# Self-study: antibody variants against a bacterial coiled-coil protein

The target is a coiled coil domain-containing protein from bacteria, and the binder is an antibody Fv with one heavy-chain and one light-chain variable domain. The site poses a chemical problem. It lies on helices and offers no single greasy pocket. Lysines (Lys13, Lys20, Lys39, Lys45) alternate with acids (Glu10, Asp17, Asp53), while small residues such as Ala48 and Ser49 leave shallow ground between them. A binder must match charges of both signs and still find something to bury. All structures here, and every gain, loss or null result, are computed estimates, not measurements.

Target sequence: MKEELNKLVERLKTERDELKLRMHLASMEGKEEFSEAEKKWQQLKAKASEIADDAVETSEDLIAKTKIVGEELKETYKRISERLSQ

Starting design: VH: EVQLVESGGGLVQPGGSLRLSCVASGLTFSYYDMSWVRQAPGKGLEWVSAISDSGVFSYYSDSVKGRFTISRDSSMNTLYLQMDSLRVEDTAVYFCARLPFSEGSSSLLLNGYFDYWGQGTLVTVSS VL: QSVVTQPPSVSAAPGQKVTISCSGGSFIGSRNVVSWYQQLPGTAPKLLIYDNNKRASGIPDRFSGSKSGTSATLDITGLQTGDEADYYCGTYDGILHRGVFGGGTKLTVL

Folding the sequences together gives this model.
């Protein structure tokens, strides 16, 4: 469970970095959408780091909910990336 | 327990080089942006450099840009600062710090703060 | 050079209140958010306040922060001799990727 969450965070980090490198090409609307995604990224990292560092009481439910947030962010990055390719 | 331990400080002549290290423990290092902050003797804090959690993005204050290089090694849980072309004004205690971010009060803000600090390593640049 | 201003020193008796201000520059404007740090003599800085007014873990509620416009304040109530330290405000802009600190304020508890 924790290992799967960490792998998801590492994949998202790569996807996020690639989008950040491309943001100079984005419309103002695209840049705003990425800015909102950045907040979700930082919130996800904060929760994932607390789980990884045993800084909070951790359950399978907390890990699963955190992974759901990560999967939603993954879809957001995919959508932003697709718009940049148009 | 998060711990950050700097090393590599020492005495060096102007124009010389040093490499600082900061070993992190008690955290998942790859999740965190990291930073160097320095303090000249009897002076205040001065931000020096920051690096993204992946190491892909590096940022520098104007006073060190072009002379200092920040880097990290996730397998070693270690942050580095390569300091070249050192000047007397670079004399300071150098702190390693963890740099988390928050949203602040506006949806367009992304604000960092330094939540854990090492004890520092002294760099003295003197002829 | 600091573009952020703090008074160089403040003092008060044990049990009293002090207010430390932090103002000036584009970095303390409406875009940026302020954090506060305590540096006890001979030690590393410690985070007290982030996001203008949120206390770091383990910081007692007699430390509080606020921000209005281009000015931020740190309030310390119920002063103790152990609060003698240097206090710094600071900000790190995650969009421009720049950090700045105020010049620091030395607190003396008489």
């Amino acid at each position: 469970m924790k290992e799967e969450l960490n792998k998801l965070v590492e994949r998202l980090k790569t996807e996020r970095d690639e989008l950040k490198l491309r943001m100079h090409l984005a419309s103002m609307e695209g840049k705003e959408e990425f800015s909102e995604a950045e907040k979700k990224w930082q919130q996800l990292k904060a929760k994932a780091s607390e789980i990884a560092d045993d800084a909070v009481e951790t359950s399978e439910d907390l890990i699963a909910k955190t992974k759901i947030v990560g999967e939603e962010l993954k879809e957001t990055y995919k959508r932003i990336s697709e718009r940049l390719s148009q | 327990e998060v711990q950050l331990v700097e090393s590599g400080g020492g005495l060096v002549q102007p124009g010389g080089s040093l490499r600082l290290s900061c070993v992190a423990s008690g955290l998942t290092f790859s999740y965190y942006d990291m930073s160097w902050v320095r303090q000249a003797p009897g002076k205040g804090l001065e931000w020096v450099s920051a690096i993204s959690d992946s190491g892909v993005f590096s940022y520098y204050s104007d006073s060190v840009k072009g002379r200092f290089t920040i880097s990290r090694d996730s397998s070693m849980n270690t942050l580095y600062l390569q300091m070249d072309s050192l000047r007397v004004e670079d004399t300071a205690v150098y702190f390693c710090a963890r740099l988390p971010f928050s949203e602040g009060s506006s949806s367009l803000l992304l604000n960092g703060y330094f939540d854990y600090w090492g004890q520092g390593t002294l760099v003295t640049v003197s002829s | 050079q600091s573009v952020v201003t703090q008074p160089p020193s403040v003092s008060a008796a044990p049990g009293q209140k002090v207010t430390i201000s932090c103002s000036g520059g584009s970095f303390i404007g409406s875009r940026n958010v302020v954090s506060w740090y305590q540096q006890l003599p001979g030690t590393a800085p410690k985070l007290l306040i982030y996001d203008n007014n949120k206390r770091a873990s383990g910081i007692p509620d007699r430390f509080s922060g606020s921000k209005s416009g281009t000015s931020a304040t740190l309030d310390i109530t119920g002063l103790q001799t152990g609060d003698e330290a240097d206090y710094y405000c600071g900000t790190y802009d995650g969009i421009l990727h720049r950090g700045v600190f105020g010049g620091g304020t030395k607190l003396t508890v008489l």

Residues are numbered sequentially along each chain, not by an antibody scheme. Each variant is compared with the running best, which at first is the starting design. Try to answer each question before reading on.

1. What happens when heavy-chain p.Thr28Arg, in CDR-H1, is combined with heavy-chain p.Ser102Thr, in CDR-H3? Prediction: the pair is predicted to be strongly deleterious, so the running best stays. Heavy-chain Thr28 hydrogen-bonds to target Asp53 through both backbone and side chain, whereas Ser102 has no lasting contact. The variant has no reliable modelled placement, so its new contacts cannot be read. Arginine's charge should suit an aspartate, so the contacts do not explain the loss.

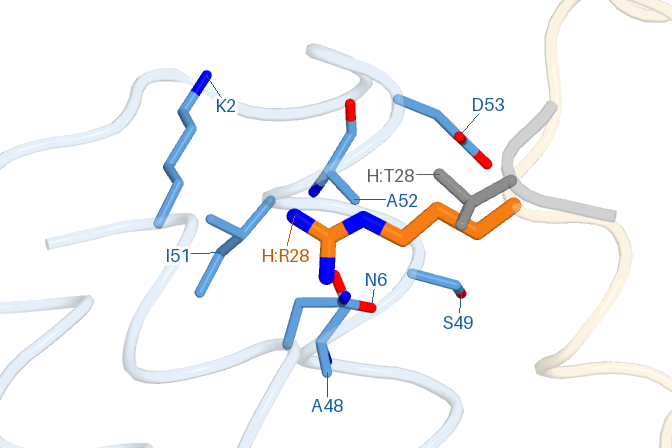
Heavy-chain p.Thr28Arg laid onto the earlier design's pose, with the old side chain gray, the new one orange and target residues, including Asn6, Ser49 and Asp53, blue. Only one of the repeated predictions is pictured each time, with dashes for its possible hydrogen bonds; the text goes by what most predictions agree on, which may be fewer bonds.

2. Can smaller side chains serve at two CDR-H3 positions, with heavy-chain p.Phe101Ile and p.Leu110Ser made together? Prediction: this variant is predicted to be strongly deleterious, and the running best is kept. Both original residues rest against target Gln42. The model does not settle on a dependable position for the variant. A likely reason is lost apolar surface, since isoleucine lacks the aromatic ring and serine is small and polar, but the two effects cannot be separated.

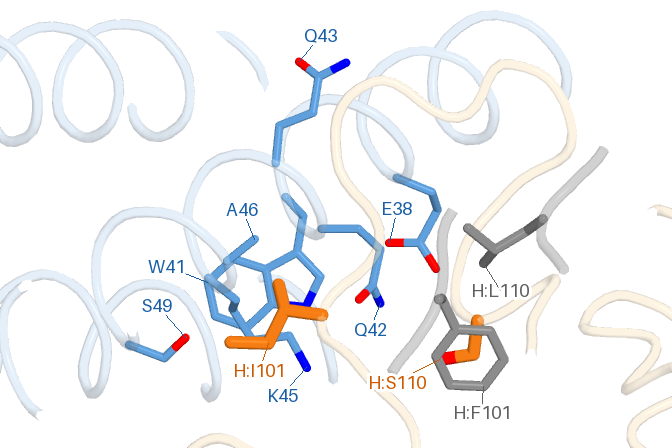
Heavy-chain p.Phe101Ile and p.Leu110Ser laid onto the earlier design's pose, near target Trp41, Gln42, Lys45 and Ala46.

3. How does the design respond to heavy-chain p.Phe57Asn in CDR-H2 alongside heavy-chain p.Ser106Thr in CDR-H3? Prediction: strongly deleterious is the predicted effect, and the running best does not change. Heavy-chain Phe57 lies against target Asp17, Lys20 and Leu21, while Ser106 only grazes Lys39. No replacement contacts can be trusted. Asparagine is smaller and polar, so it probably covers Leu21 poorly, though the Ser106 substitution is not ruled out as a contributor.

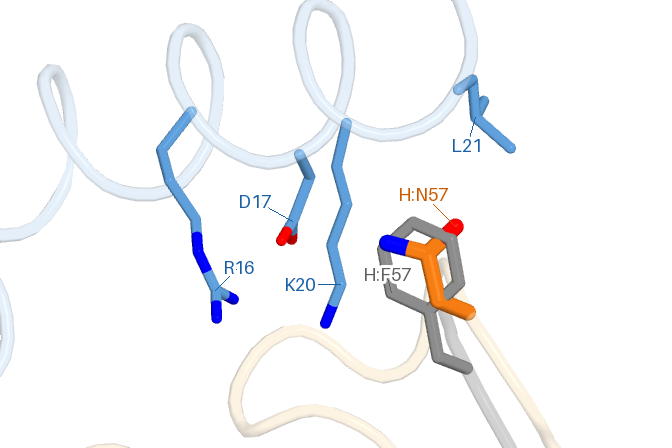
Heavy-chain p.Phe57Asn beside target Arg16, Asp17, Lys20 and Leu21.

4. What if a charge is exchanged for grease in CDR-H2, heavy-chain p.Asp53Leu, while CDR-H3 takes heavy-chain p.Leu110Phe? Prediction: the variant is predicted to be strongly deleterious, leaving the running best in place. Heavy-chain Asp53 forms a salt bridge with target Lys45 and rests on Lys13, despite sitting near the acidic Asp17. Leu110 touches Gln42. The model offers no firm pose for the variant. Leucine cannot form the salt bridge, which is a plausible cause, but Leu110Phe may share the blame.

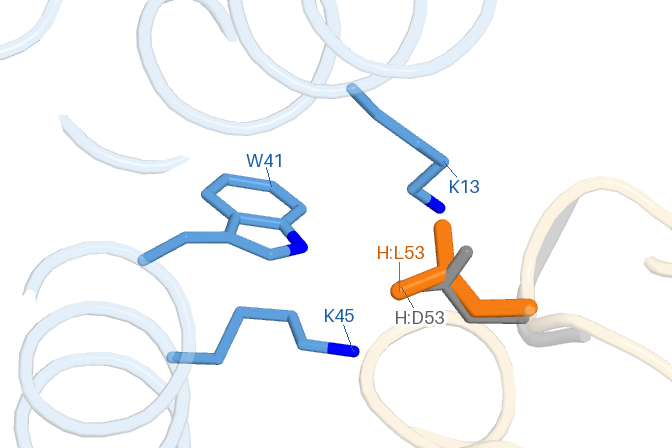
Heavy-chain p.Asp53Leu laid onto the earlier design's pose, with target Lys13, Trp41 and Lys45.

5. Does the interface accept heavy-chain p.Leu27Ile in CDR-H1 together with heavy-chain p.Ser54Asp in CDR-H2? Prediction: no; the combination is predicted to be strongly deleterious, and the running best carries on. Heavy-chain Ser54 lies on target Lys13 and hydrogen-bonds to Asp17, whereas Leu27 has only a marginal contact with Asp53. The variant's own contacts remain uncertain. An aspartate at 54 would bring negative charge towards Asp17, a probable penalty, although the paired substitution prevents a firm assignment.

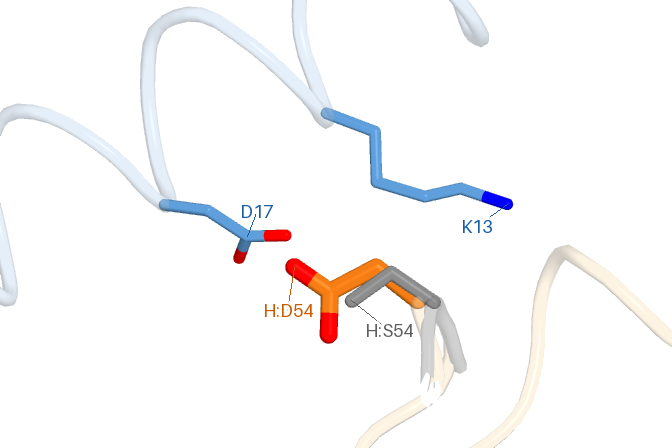
Heavy-chain p.Ser54Asp laid onto the earlier design's pose, with target Lys13 and Asp17.

6. What follows from two neighbouring CDR-H1 substitutions, heavy-chain p.Ser30Gln and p.Tyr31Asn? Prediction: together they are predicted to be strongly deleterious, so neither is carried forward. Heavy-chain Ser30 hydrogen-bonds to target Glu10, and its backbone to Lys13. Tyr31 hydrogen-bonds to Asn6 and covers Val9, Ala48 and Ser49. The variant cannot be placed with confidence. Asparagine lacks the aromatic surface of tyrosine, which may expose that small-residue patch, but the share due to Ser30Gln is unknown.

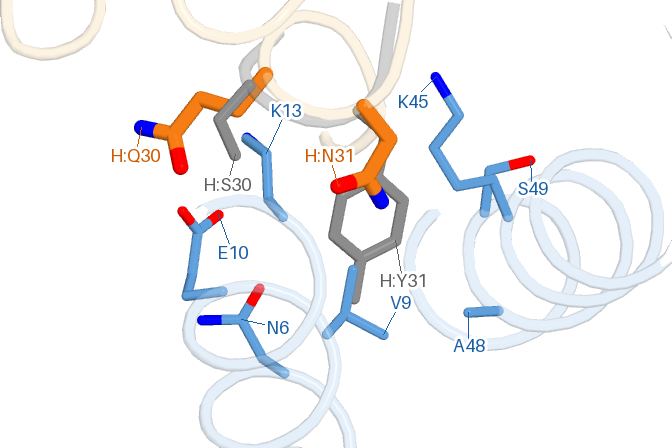
Heavy-chain p.Ser30Gln and p.Tyr31Asn laid onto the earlier design's pose, with target Asn6, Val9, Glu10, Lys13 and Ala48.

7. Can CDR-H3 be trimmed at two points, with heavy-chain p.Glu103Asp and p.Leu110Gly? Prediction: in this background the trimming is predicted to be strongly deleterious, and the running best stands. Heavy-chain Glu103 hydrogen-bonds to and lies against target Gln43, and Leu110 rests on Gln42. The model is unsure where the trimmed loop goes. Both new residues are smaller, so reduced contact is a possible reason, with no way to apportion it.

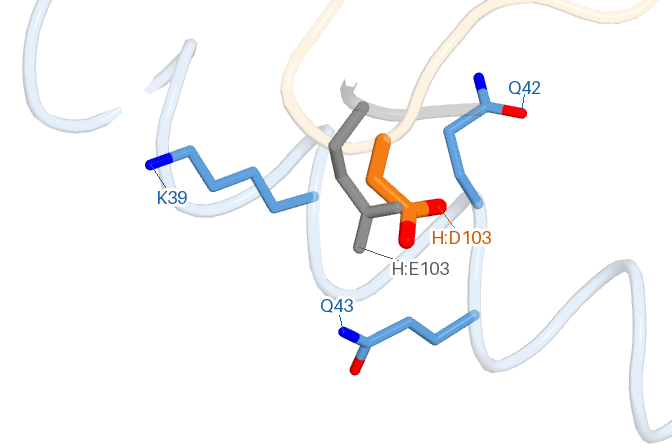
Heavy-chain p.Glu103Asp near target Lys39, Gln42 and Gln43.

8. If charge is preserved in heavy-chain p.Asp53Glu and added by heavy-chain p.Tyr59Glu, both in CDR-H2, does the design hold? Prediction: this variant is predicted to be strongly deleterious, and the running best is retained. Heavy-chain Asp53 bridges to target Lys45 and rests on Lys13, while Tyr59 makes only light contact with Lys20. No confident new arrangement emerges. Glutamate keeps the charge but is longer, so side-chain length may matter at 53; the extra acid at 59 clouds that reading.

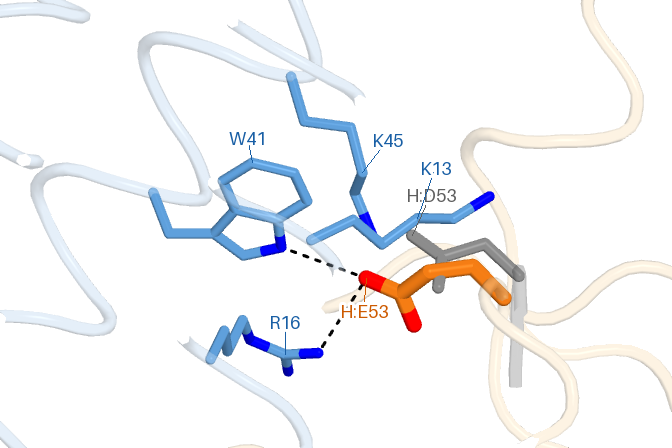
Heavy-chain p.Asp53Glu with target Lys13, Arg16, Trp41 and Lys45.

9. What is the effect of heavy-chain p.Ser102Thr with heavy-chain p.Leu108Asp, both in CDR-H3? Prediction: the pair is predicted to be beneficial and becomes the new running best. Heavy-chain residue 102 lacks a stable target contact before and after. Leu108 had only a faint touch on target Lys39, and Asp108 now sits near Glu36, an unfavourable pairing of like charges. Elsewhere, heavy-chain Asp53 gains contact with Lys45. The direct contacts at the substituted positions do not account for the improvement.

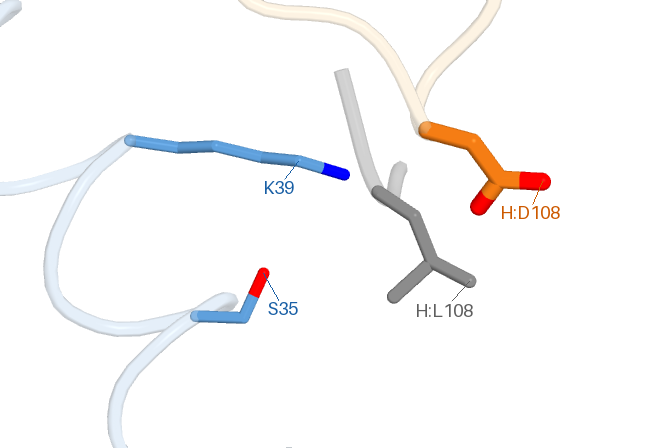
Heavy-chain p.Leu108Asp near target Ser35 and Lys39.

10. Would neutral polar groups do better in CDR-H3, using heavy-chain p.Asp108Gln and p.Leu110Asn? Prediction: they are predicted to be strongly deleterious, and the running best keeps Asp108 and Leu110. Gln108 escapes the like charge of target Glu36 and lightly meets Lys39. Asn110 has only weak contacts with Glu38, Lys39 and Gln42, where Leu110 had rested firmly on Gln42. Heavy-chain Asp53 also loses contact with Lys45, and Val56 with Asp17. The weaker contact in several places is consistent with the loss, though neither substitution is isolated.

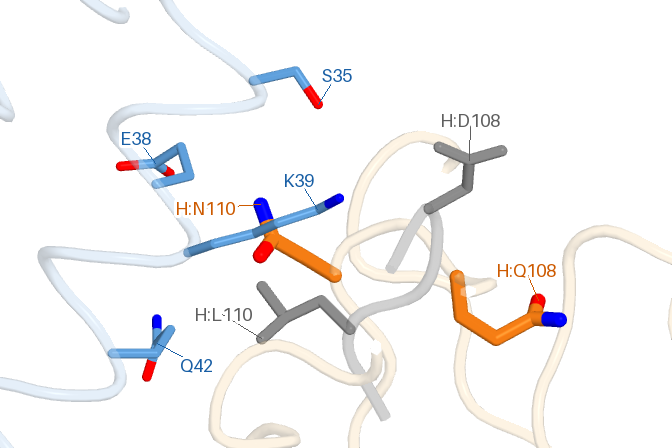
Heavy-chain p.Asp108Gln and p.Leu110Asn, with target Ser35, Glu38, Lys39 and Gln42.

11. Is a smaller apolar residue enough in CDR-H2, heavy-chain p.Phe57Val, when CDR-H3 also takes heavy-chain p.Asp108Val? Prediction: the variant is predicted to be strongly deleterious, and the running best remains. Heavy-chain Phe57 covers target Asp17, Lys20 and Leu21; Asp108 lies near Glu36. The variant's modelled contacts are not dependable. Valine is apolar but much smaller than phenylalanine, so lost coverage is a reasonable inference, with Asp108Val a second possible cause.

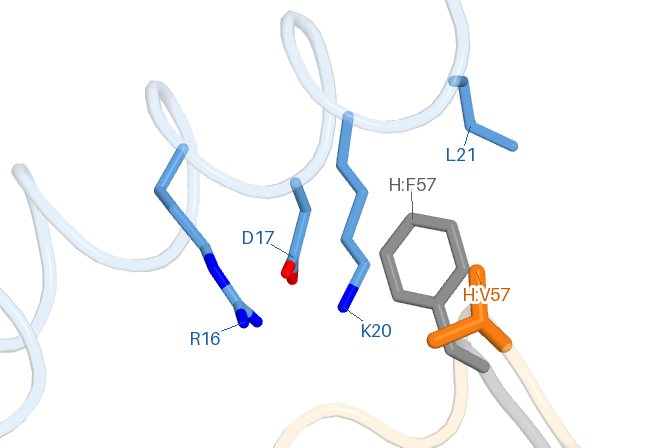
Heavy-chain p.Phe57Val beside target Arg16, Asp17, Lys20 and Leu21.

12. What becomes of the design with heavy-chain p.Tyr31Thr in CDR-H1 and heavy-chain p.Leu110Trp in CDR-H3? Prediction: a strongly deleterious effect is predicted, and the running best is unchanged. Heavy-chain Tyr31 hydrogen-bonds to target Asn6 and spreads over Val9, Ala48, Ser49 and Ala52, while Leu110 sits on Gln42. The variant yields no trustworthy placement. Threonine is small and has no ring, so it probably covers less of this patch; the bulky tryptophan may also contribute.

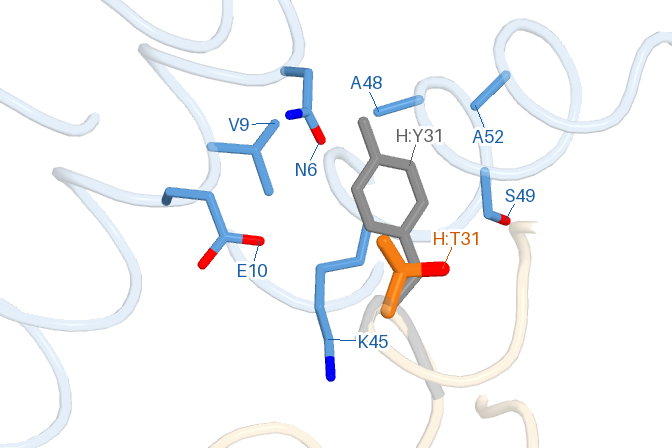
Heavy-chain p.Tyr31Thr laid onto the earlier design's pose, with target Asn6, Val9, Ala48, Ser49 and Ala52.

13. Can an aromatic residue move along CDR-H1, with heavy-chain p.Ser30Tyr and p.Tyr32Asn? Prediction: the rearrangement is predicted to be strongly deleterious and is not carried forward. In the running best, the heavy-chain Ser30 backbone hydrogen-bonds to target Lys13, and Tyr32 lies on Ser49 and hydrogen-bonds to Asp53. Where the new side chains settle is uncertain. Bulk at 30 and the missing ring at 32 are both possible causes.

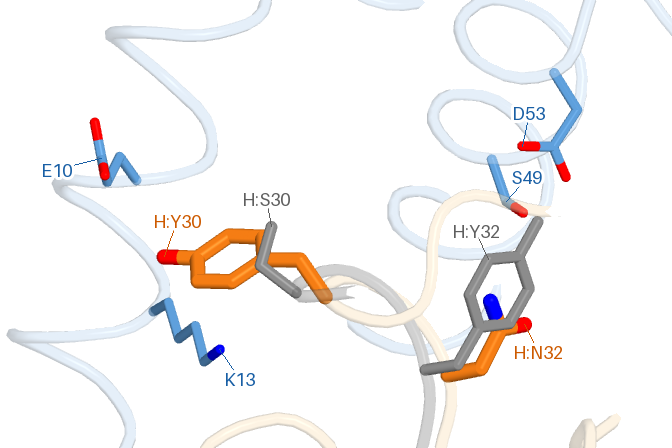
Heavy-chain p.Ser30Tyr and p.Tyr32Asn with target Glu10, Lys13, Ser49 and Asp53.

14. What if a negative charge is removed by heavy-chain p.Asp33Ala in CDR-H1 and a positive one added by heavy-chain p.Phe101Lys in CDR-H3? Prediction: the two are predicted to be strongly deleterious, so the running best persists. Heavy-chain Asp33 forms a salt bridge with target Lys45, and Phe101 rests on Gln42. No new contacts can be assigned with confidence. Alanine cannot form the bridge, and lysine brings more positive charge to a lysine-rich surface; either could explain the result.

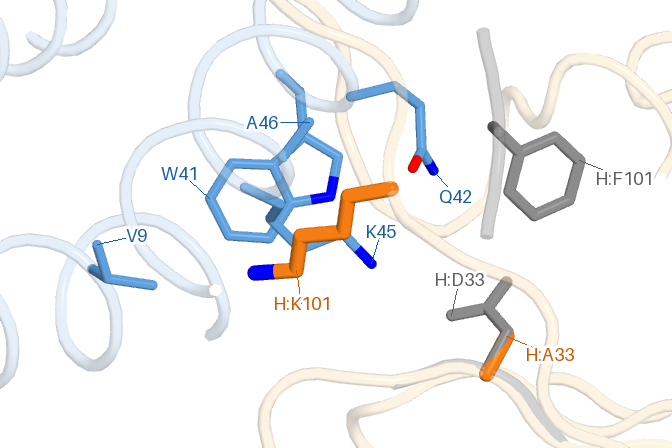
Heavy-chain p.Asp33Ala and p.Phe101Lys laid onto the earlier design's pose, with target Trp41, Gln42, Lys45 and Ala46.

15. Do two new acids help, heavy-chain p.Tyr32Asp in CDR-H1 and light-chain p.His97Asp in CDR-L3? Prediction: they are predicted to be strongly deleterious, and the running best survives. Heavy-chain Tyr32 contacts target Ser49 and hydrogen-bonds to Asp53; light-chain His97 hydrogen-bonds to Lys20. The modelled position of the variant is unreliable. Asp32 would face the like charge of Asp53, a likely problem, but an acid near Lys20 is not obviously bad, so the role of His97Asp stays open.

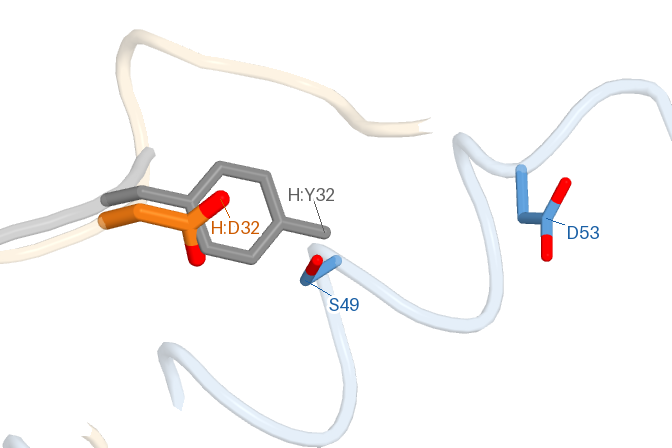
Heavy-chain p.Tyr32Asp with target Ser49 and Asp53.

16. How does heavy-chain p.Glu103Asp in CDR-H3 fare when joined by light-chain p.Arg31Lys in CDR-L1? Prediction: this variant is predicted to be beneficial, and it replaces the running best. Heavy-chain Glu103 had only a loose contact with target Gln43, but Asp103 rests against it. Light-chain residue 31 has no stable contact in either version. Heavy-chain Leu110 gains contact with Glu38, while Asp53 gives up its packing on Lys45. The shorter acid may fit better here, but Arg31Lys is not separated from it.

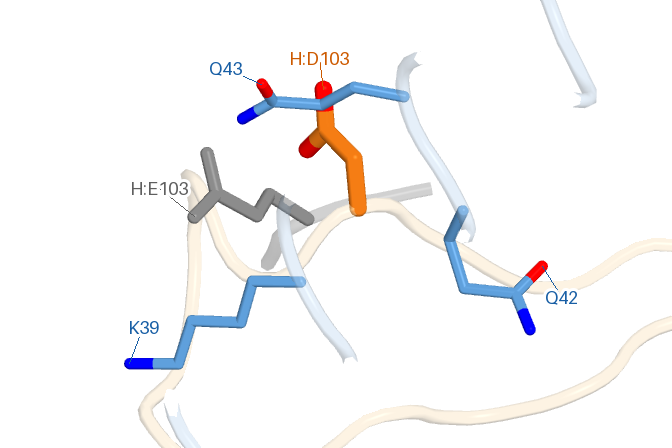
Heavy-chain p.Glu103Asp near target Lys39, Gln42 and Gln43.

17. Does more aromatic surface help, with heavy-chain p.Phe57Trp in CDR-H2 and heavy-chain p.Thr102Leu in CDR-H3? Prediction: the variant is predicted to be strongly deleterious, and the running best holds. Heavy-chain Phe57 rests on target Asp17, Lys20 and Leu21; Thr102 only brushes Gln42. The new contacts cannot be modelled with confidence. Tryptophan is larger than phenylalanine and may not fit the same space, though Thr102Leu could also be at fault.

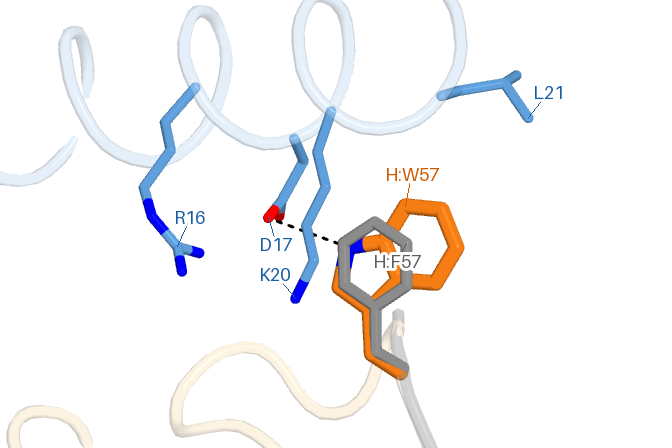
Heavy-chain p.Phe57Trp beside target Arg16, Asp17, Lys20 and Leu21.

18. What do two glycines do to CDR-H3, as heavy-chain p.Pro100Gly and p.Leu110Gly? Prediction: the pair is predicted to be beneficial and becomes the running best. Leu110 gives up its contacts with target Glu38, Lys39 and Gln42, and Gly100 adds only a slight one with Gln42. In exchange, heavy-chain Phe101 gains Lys45 and Ala46. Some CDR-H1 contacts disappear: the Thr28 backbone hydrogen bond to Asp53, Tyr31 against Ala52 and Tyr32 against Ser49. Glycine's flexibility may let Phe101 settle differently, but that is an inference about the pair.

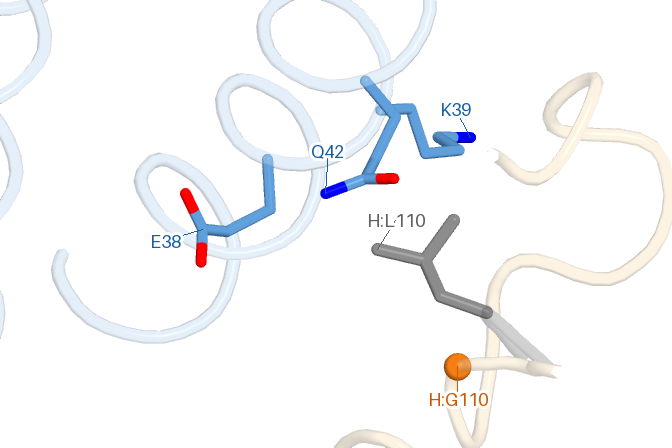
Heavy-chain p.Leu110Gly near target Glu38, Lys39 and Gln42.

The last variant is the overall best, and it is predicted to be far better than the starting design. It carries heavy-chain Gly100, Thr102, Asp103, Asp108 and Gly110, and light-chain Lys31.

Final design: VH: EVQLVESGGGLVQPGGSLRLSCVASGLTFSYYDMSWVRQAPGKGLEWVSAISDSGVFSYYSDSVKGRFTISRDSSMNTLYLQMDSLRVEDTAVYFCARLGFTDGSSSDLGNGYFDYWGQGTLVTVSS VL: QSVVTQPPSVSAAPGQKVTISCSGGSFIGSKNVVSWYQQLPGTAPKLLIYDNNKRASGIPDRFSGSKSGTSATLDITGLQTGDEADYYCGTYDGILHRGVFGGGTKLTVL

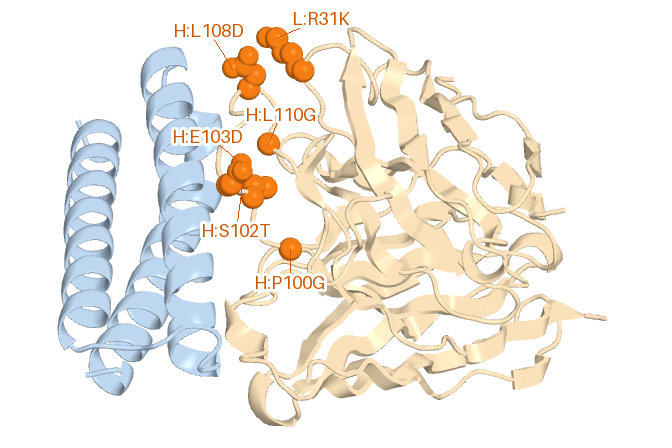
The whole final complex, with the target pale blue, the binder pale orange and the side chains that differ from the start shown as orange spheres.

What does this target want from a binder? The predictions favor keeping a mixed set of contacts from CDR-H1 and CDR-H2 and adjusting CDR-H3 around them. Heavy-chain Tyr31 appears to need its aromatic ring and polar group over target Asn6, Val9, Ala48 and Ser49; variants with asparagine or threonine both fail. Tyr32 likewise fares badly as asparagine or aspartate. At heavy-chain 57, phenylalanine seems the right size for Asp17, Lys20 and Leu21, since asparagine, valine and tryptophan all accompany large losses.

Charge needs equal care. Heavy-chain Asp53 suits Lys13 and Lys45, and neither leucine nor the longer glutamate is tolerated in the variants tried. Small, polar Ser30 and Ser54 are best kept, and adding acid near Asp17 looks risky. Light-chain His97 keeps a contact with Lys20, but its one replacement came with another substitution. Every one of these losses involves a pair, so each lesson is a tendency, not proof.

In CDR-H3, heavy-chain Phe101 deserves an aromatic side chain, and in the final design it reaches Lys45, Ala46 and Ser49. Other positions there depend on context: Glu103Asp and Leu110Gly fail together in the starting design, yet each later appears in a beneficial variant, and the final design contains both. The predictions therefore favor retesting loop substitutions as the background changes, while avoiding the loss of aromatic surface or well-matched charge elsewhere.